# Side-chain changes in a minibinder against a ComF family protein

The target is a ComF family protein from Lachnospira, or possibly one domain of it: MLKTKKNMLIRDKFLEGLVDIFYPPACPICLRPRPIVEGRRENICKICRKKAPYITGPSCFKCGKPLDNTDSEFCKDCLENPHVFKKSMAVFEYTDSVSKSIYEFKYYNKREFGKVFASELVLRLEDEIRKFDPDVIVPVPISKERRKFRGFNQAEILAKNMAKGLNIPYDENLIYRVKNTIPMKKLSNTNRIKNLENAFQVSRNVVRYNKVIVVDDIYTTGATLDAITKELKRFKDLEVVGIVICVGQGF

The starting design is a helical minibinder of 87 residues: MNVEKVFEFFKDELEEKFEQGLFSDDYEERKKQAKKNYKKEVKLLKSVMKVTKEDVKEAKKIFFKLYDEMSKEYEKYLEEAEKEENN

In silico complex, binder last:
């Protein structure tokens, strides 16, 4: 099963990119050409796979952040700040090596890293995704200003390639990013979803779905997932699971 | 050093951190966070482009100018939120 899914994603890349013989895609971690093993190009080179900051130990049942000890099922943030999404999952911790790869993906038009990261997300998370049984995979939208600067939406590349690899519907038109203004109306006291309230709108496509995967590149506080989940739930009591490349600390 | 790219990089990173609620509502703690954030951002910048000592000094000016502007907008946001809570 695992090899079949990996072969299908790599096969599509191989068939699309005969030009890749002359300009081979790089490992997003070390930036060296990815090796071909048994007629397939590896997503991440063997050395980098051993050193990559995969989340393998205990992790928060809510947001997927690594836990320092096994006494709690939830990280401090999730204990102190309830989240409206069902859960969020990640493959990597945000470290210096991953931060460089994310930087290249965001700002140096390394769209091929998105296909590699999506393949890793599928490889690591497929069982949990299938257990959730989602109706749709959707990207977190970015503003028009960010799209101009970055050239593309990283979440769209991730979500689209994950949906293809999993054979799950993809819908880039479910969630829209609206003008980034601080709203007049706020939840009182302890709610910390301040800067993203009313940042998103939901299309009528929401009537089609009950279980939604929302894809982004990085999870930090969950504010984006909460904002999106709140907007979706205004129309329908649905479940949201977040999937990201990595979980990071803020600073 | 490509000053425009550095400006856009810092702007995008700072905007995301404010949007995510990573910066404290407390002004003094937010300043400490910004200094910590700058250290990580300049380390990343050095890893992806060639910079001189003079470039690093200019990058610092760009970062804290952007931070100061966004922190002031965040203060306005906090003031408006307090007025609404008190009504």
């Amino acid at each position: 099963m695992l090899k079949t899914k990996k072969n299908m994603l790599i096969r599509d890349k191989f068939l699309e990119g005969l030009v890749d013989i002359f300009y081979p895609p790089a490992c997003p971690i070390c930036l060296r050409p990815r090796p071909i093993v048994e007629g397939r190009r590896e997503n991440i080179c063997k050395i980098c796979r051993k050193k990559a900051p995969y989340i393998t130990g205990p992790s928060c049942f809510k947001c997927g952040k690594p836990l320092d000890n096994t006494d709690s099922e939830f990280c401090k943030d999730c204990l102190e700040n309830p989240h409206v999404f069902k859960k969020s999952m990640a493959v990597f911790e945000y470290t210096d090596s991953v931060s460089k790869s994310i930087y290249e993906f965001k700002y140096y038009n390394k769209r091929e890293f998105g296909k590699v990261f999506a393949s890793e997300l599928v490889l690591r998370l497929e069982d949990e995704i299938r257990k959730f049984d989602p109706d749709v995979i959707v990207p977190v939208p970015i503003s028009k200003e960010r799209r101009k600067f970055r050239g593309f939406n990283q979440a769209e590349i991730l979500a689209k390639n994950m949906a293809k690899g999993l054979n799950i519907p993809y819908d880039e038109n479910l969630i829209y990013r609206v003008k980034n203004t601080i709203p007049m109306k706020k939840l009182s006291n302890t709610n910390r979803i301040k800067n993203l309230e009313n940042a998103f709108q939901v299309s009528r496509n929401v009537v089609r779905y009950n279980k939604v995967i929302v894809v982004d590149d990085i999870y930090t506080t969950g504010a984006t997932l909460d904002a999106i989940t709140k907007e979706l739930k205004r129309f329908k009591d649905l479940e949201v699971v977040g999937i990201v490349i990595c979980v990071g600390q803020g600073f | 050093m490509n000053v425009e790219k550095v400006f856009e990089f810092f702007k995008d990173e700072l905007e995301e951190k404010f949007e995510q609620g990573l910066f404290s509502d407390d002004y003094e703690e937010r300043k400490k966070q910004a200094k910590k954030n700058y250290k990580k951002e300049v380390k990343l910048l050095k890893s992806v482009m060639k910079v001189t000592k003079e470039d690093v000094k200019e990058a610092k000016k760009i970062f804290f100018k952007l931070y100061d502007e966004m922190s002031k907008e965040y203060e306005k946001y906090l003031e408006e939120a307090e007025k609404e809570e008190n009504n």

The target site combines aromatic residues (Y103, Y107, Y108, F149 and the C-terminal F251) with basic ones (K100, K106, R146, R150 and R177) and a threonine-rich loop around T221. The binder meets it mainly through helices 1 and 2 and the loop between them, while helix 3 reaches toward the target loop around K194. All structures and effects described here are computed, and none has been confirmed by experiment.

## 1. Design with D12E

With D12E, the binder is predicted to bind the target far less avidly than the starting design, which remains the running best. In helix 1, D12 forms salt bridges with target R146 and R150, hydrogen-bonds to Y107 and rests against Y107 and F149. The variant has no reliable modelled placement, so its contacts are unknown. Glutamate keeps the charge but is one methylene longer, which suggests that the carboxylate must sit at a particular distance from the helix.

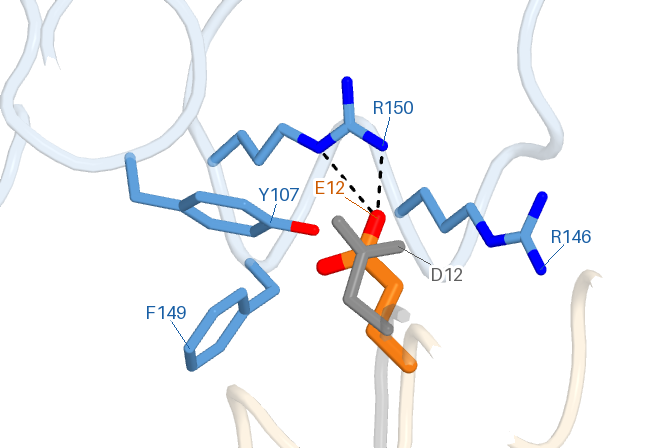
D12E near target Y107, R146, F149 and R150, with the old side chain in gray, the new one in orange and target residues in blue. In every panel, a dashed line is a polar contact in that particular model; the text counts only contacts that most of the models share.

## 2. Design with E8Q

If we introduce E8Q, we see much looser predicted binding, and the mutation is discarded. E8, one turn earlier in helix 1, lies against target F149. Glutamine has nearly the same shape without the charge, yet the complex can no longer be modelled with confidence. The original contact does not explain so large an effect.

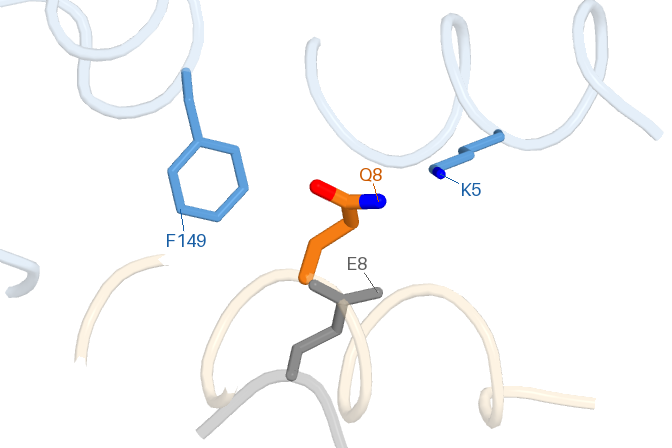
E8Q beside target F149.

## 3. Design with K5R, F23Y and Y77F

When it comes to K5R, F23Y and Y77F together, predicted binding gets far worse, and none is retained. In the running best, K5 in helix 1 hydrogen-bonds to the backbone of target Y107 and touches Y108, while F23 in the loop leans on target F251. Y77 in helix 3 contacts target I182 and K194 and hydrogen-bonds to the K194 backbone. The mutations enlarge a basic group, add a hydroxyl at one ring and remove it from another. With no dependable structure for the variant, none can be singled out.

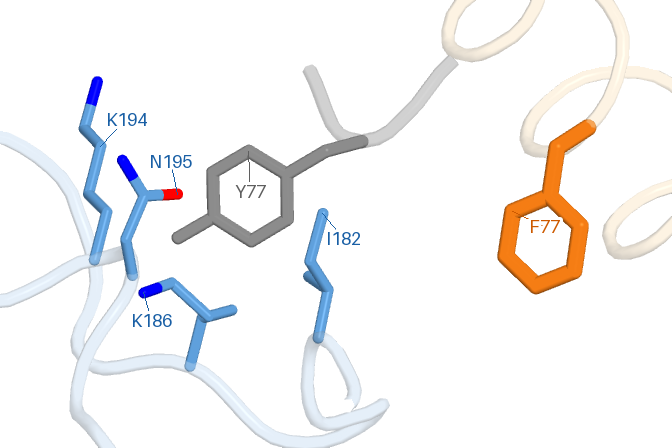
Y77F laid onto the earlier design's pose, near target I182, K186, K194 and N195.

## 4. Design with N37M

The model says N37M strengthens the interface, and this design becomes the running best. Position 37 in helix 2 touches target F251 both before and after the change. A flexible, nonpolar methionine probably suits that aromatic ring better than a polar amide does. The predicted gain comes even though the backbone of binder F18 loses its hydrogen bond to target N195.

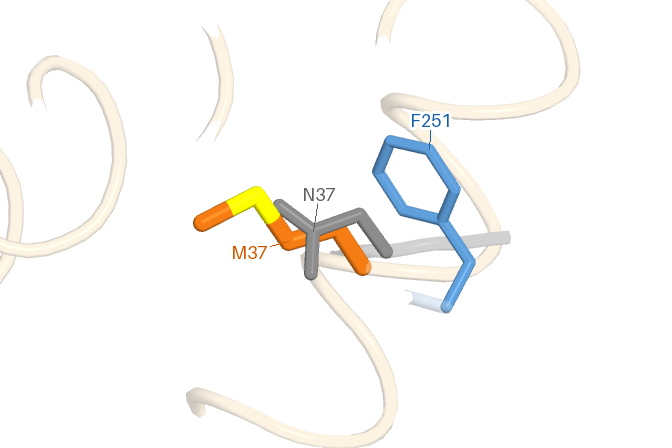
N37M beside target F251.

## 5. Design with L44F

With L44F, the binder is expected to bind about as well as the running best, so leucine stays. L44 in helix 2 sits against target S99, K100 and Y103. Phenylalanine keeps K100 and Y103 and trades S99 for E104 and Y108. Binder E41 gains a hydrogen bond to target Y103, but binder F9 loses touch with Y103, Y108 and F149. The larger ring seems to redistribute the packing without improving it.

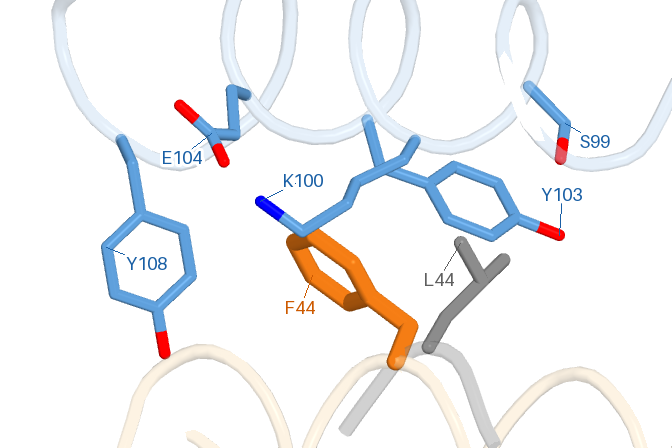
L44F among target S99, K100, Y103, E104 and Y108.

## 6. Design with D25E

If we introduce D25E, predicted binding holds roughly steady, and the running best is unchanged. Loop residue D25 forms a salt bridge with target K194 in the starting design, but has no persistent partner in the running best. Glutamate finds none either, which probably explains why the extra length matters so little here.

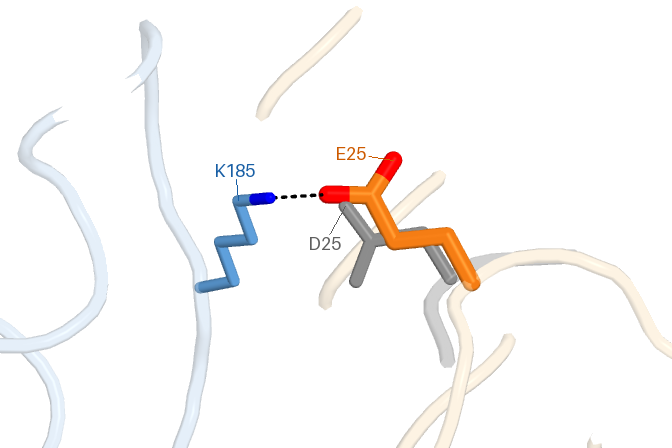
D25E shown with target K185.

## 7. Design with M37D

As for M37D, predicted binding gets worse, and methionine is kept. Aspartate only grazes target F251, against which M37 sits. Binder F23 and Q33 also lose contact with F251, and binder K17 loses its hydrogen bond to the backbone of target G250. A short, charged side chain appears to loosen the whole cluster around the target's C-terminus, consistent with a preference for nonpolar surface here.

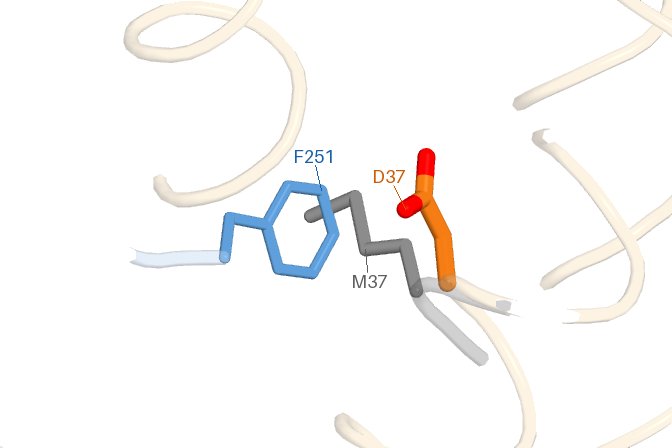
M37D beside target F251.

## 8. Design with D12N

The model says D12N weakens the interface, so aspartate stays. Asparagine is similar in size but neutral. It touches target R146, but the salt bridges to R146 and R150, the hydrogen bond to Y107 and the packing on Y107 and F149 are gone. Binder F9 and E13 also lose packing, although binder K5 gains contacts with target Y107 and Y108. Taken with D12E, this suggests that position 12 needs both negative charge and short reach.

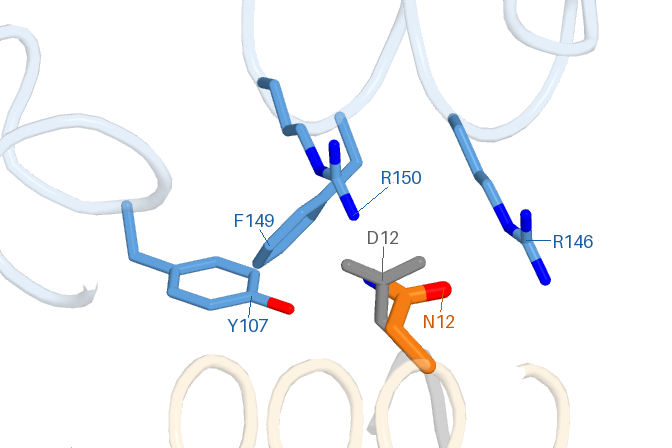
D12N near target Y107, R146, F149 and R150.

## 9. Design with E16Y, K40F and S47Y

With E16Y, K40F and S47Y, the binder is predicted to bind far less avidly, and the set is dropped. Beforehand, E16 in helix 1 pairs with target K106 and R150. In helix 2, K40 lies along target F251 and hydrogen-bonds to its backbone, while S47 touches target K100. Bulky rings at these positions could crowd the interface as well as remove polar interactions, but the model cannot place the variant reliably and the cause remains open.

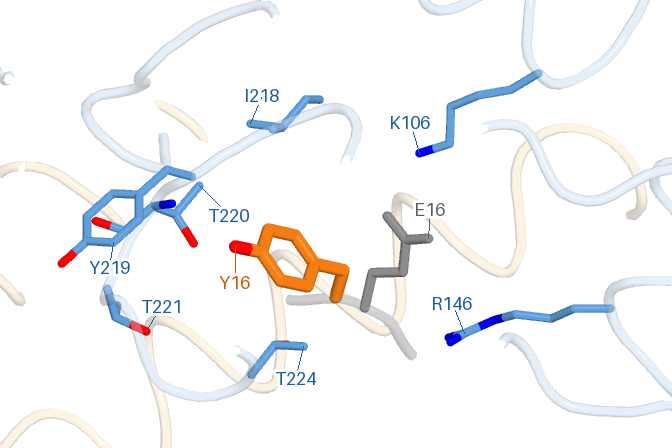
E16Y laid onto the earlier design's pose, near target K106, R146, Y219 and T221.

## 10. Design with E16I, K36E and E41L

If we introduce E16I, K36E and E41L, predicted binding is largely unchanged, and the running best stands. Isoleucine gives up the salt bridges of E16 and only brushes target K106 and R146. In helix 2, position 36 loses its contact with target F251, while position 41 goes from grazing Y103 to resting on F251. Binder E4 and K5 gain contacts as binder F9 and E13 lose some. Gains may offset losses, but the charge at position 16 appears dispensable in this combination.

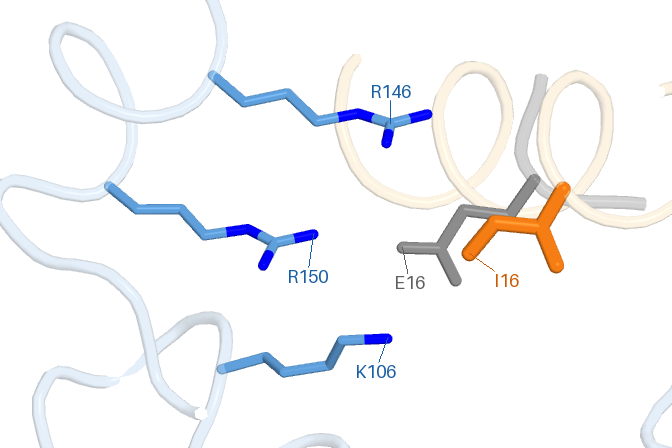
E16I near target K106, R146 and R150.

## 11. Design with K5R, D12N and V48I

When it comes to K5R, D12N and V48I, predicted binding gets worse, and none is carried forward. Where K5 only skims target Y107 and Y108, arginine hydrogen-bonds to the Y107 backbone and lies against Y108. In helix 2, I48 keeps the contacts of V48 with target Y103 and Y108 and exchanges E104 for K100. N12 touches Y107 but again lacks the salt bridges. Since D12N is unfavorable alone, it is the likeliest cause, and the other mutations do not make up for it.

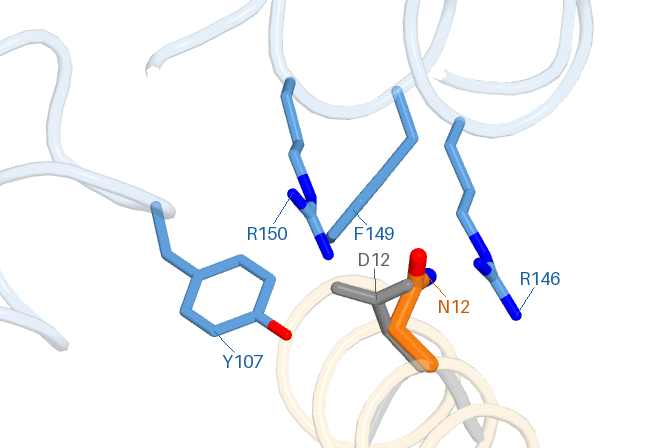
D12N shown with target Y107, R146, F149 and R150.

## 12. Design with E84D

The model says E84D leaves the interface about as strong as before, and it is not adopted. Neither acid holds a lasting target contact from this position near the end of helix 3. Binder K17 loses its hydrogen bond to the backbone of target G250, apparently at little cost.

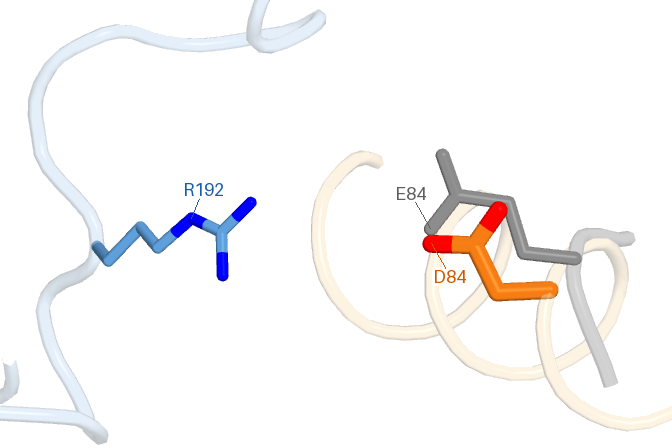
E84D shown with target R192.

## 13. Design with E13A, K17F and Y77E

With E13A, K17F and Y77E, the binder is expected to bind much less avidly, and the running best is kept. In helix 1, alanine removes the salt bridge of E13 to target K106 and its hydrogen bond and packing with Y107. F17 still rests on target G250 and F251 but cannot make lysine's hydrogen bond to G250. Whereas Y77 only grazes target K185 and L187, E77 lies against M184 and K185 and hydrogen-bonds to their backbone. The helix 1 losses may outweigh these new contacts, although no mutation is tested separately.

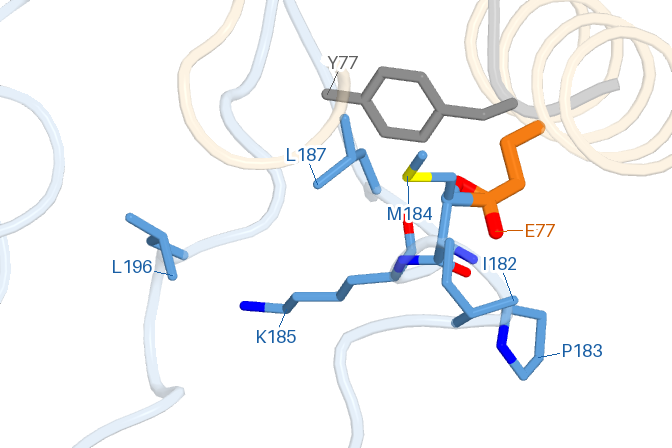
Y77E near target P183, M184, K185 and L187.

## 14. Design with K5I, F7Y and E8Q

If we introduce K5I, F7Y and E8Q, we see tighter predicted binding, and this design becomes the running best. Isoleucine settles against target Y107 and Y108, which K5 only skims. Position 7 has no stable target contact with either ring, and Q8 touches target F149 as E8 does. Binder L45 gains contact with target Y103, while binder F9 and D12 lose some packing.

A branched hydrocarbon against the tyrosines is a plausible source of the gain, but it is not isolated. E8Q alone is strongly unfavorable in the starting design, so its effect evidently depends on the surrounding sequence.

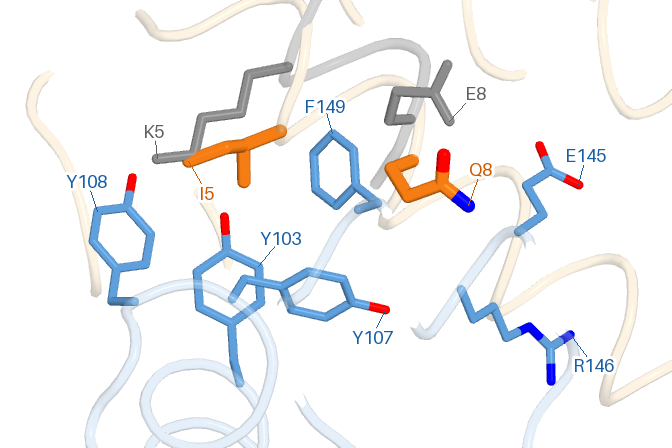
K5I and E8Q near target Y107, Y108 and F149.

## 15. Design with E19K, D25E and V48A

As for E19K, D25E and V48A, predicted binding gets far worse, and the set is discarded. E19 in helix 1 pairs with target R177 and touches L196, whereas lysine brings a positive charge close to R177 and touches P183. D25, here paired with target R192, becomes a glutamate resting on K186. A48 keeps target Y103 but loses K100. Binder Q20 also loses its backbone hydrogen bond to target T221, and binder K40 its packing on F251. Charge repulsion is a likely contributor, although the mutations cannot be separated.

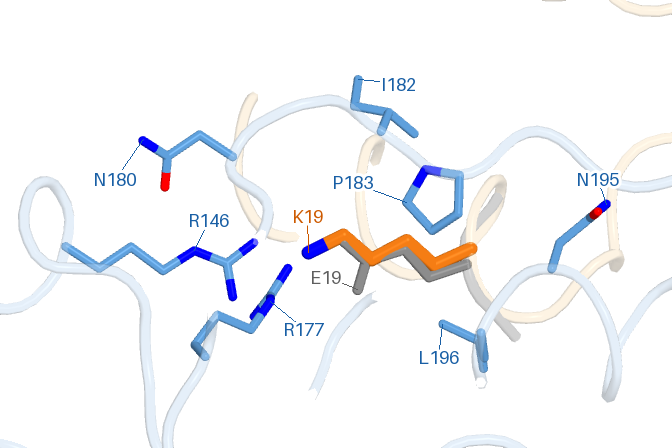
E19K near target R177, P183 and L196.

## The final design and what the target favors

The best design overall is design 14, which carries K5I, F7Y, E8Q and N37M and is confidently modelled, with much stronger predicted binding than the starting design: MNVEIVYQFFKDELEEKFEQGLFSDDYEERKKQAKKMYKKEVKLLKSVMKVTKEDVKEAKKIFFKLYDEMSKEYEKYLEEAEKEENN

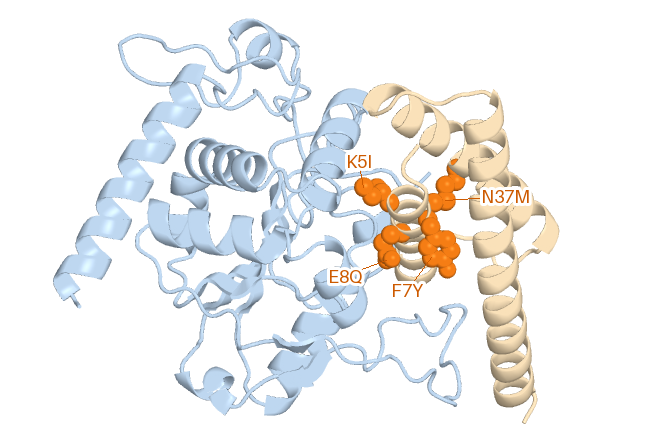
The whole final complex, with the target in pale blue, the binder in pale orange and side chains that differ from the start as orange spheres.

The predictions favor acids facing the target's arginines. The clearest case is aspartate at binder position 12, against target R146 and R150, where both a longer acid and a neutral amide fare worse. E19 opposite target R177 also appears worth keeping. Binder Q20 hydrogen-bonds to target T220, T221 and T224 in both the starting and final designs, but is never varied.

Against the target's aromatic residues, the predictions favor nonpolar side chains. Methionine at position 37 joins binder L22 and F23 around target F251 and outperforms asparagine and aspartate. Binder I5, F9, L44, L45 and V48 cover target Y103, Y107 and Y108, although I5 is supported only in combination and a ring at position 44 brings no gain. Swapping one acid for the other at position 25 or 84 makes little difference on its own.

The changes to avoid, on these predictions, are replacing D12, placing an acid at position 37 and, less certainly, putting a positive charge beside target R177 or installing aromatic rings at positions 16, 40 and 47 together.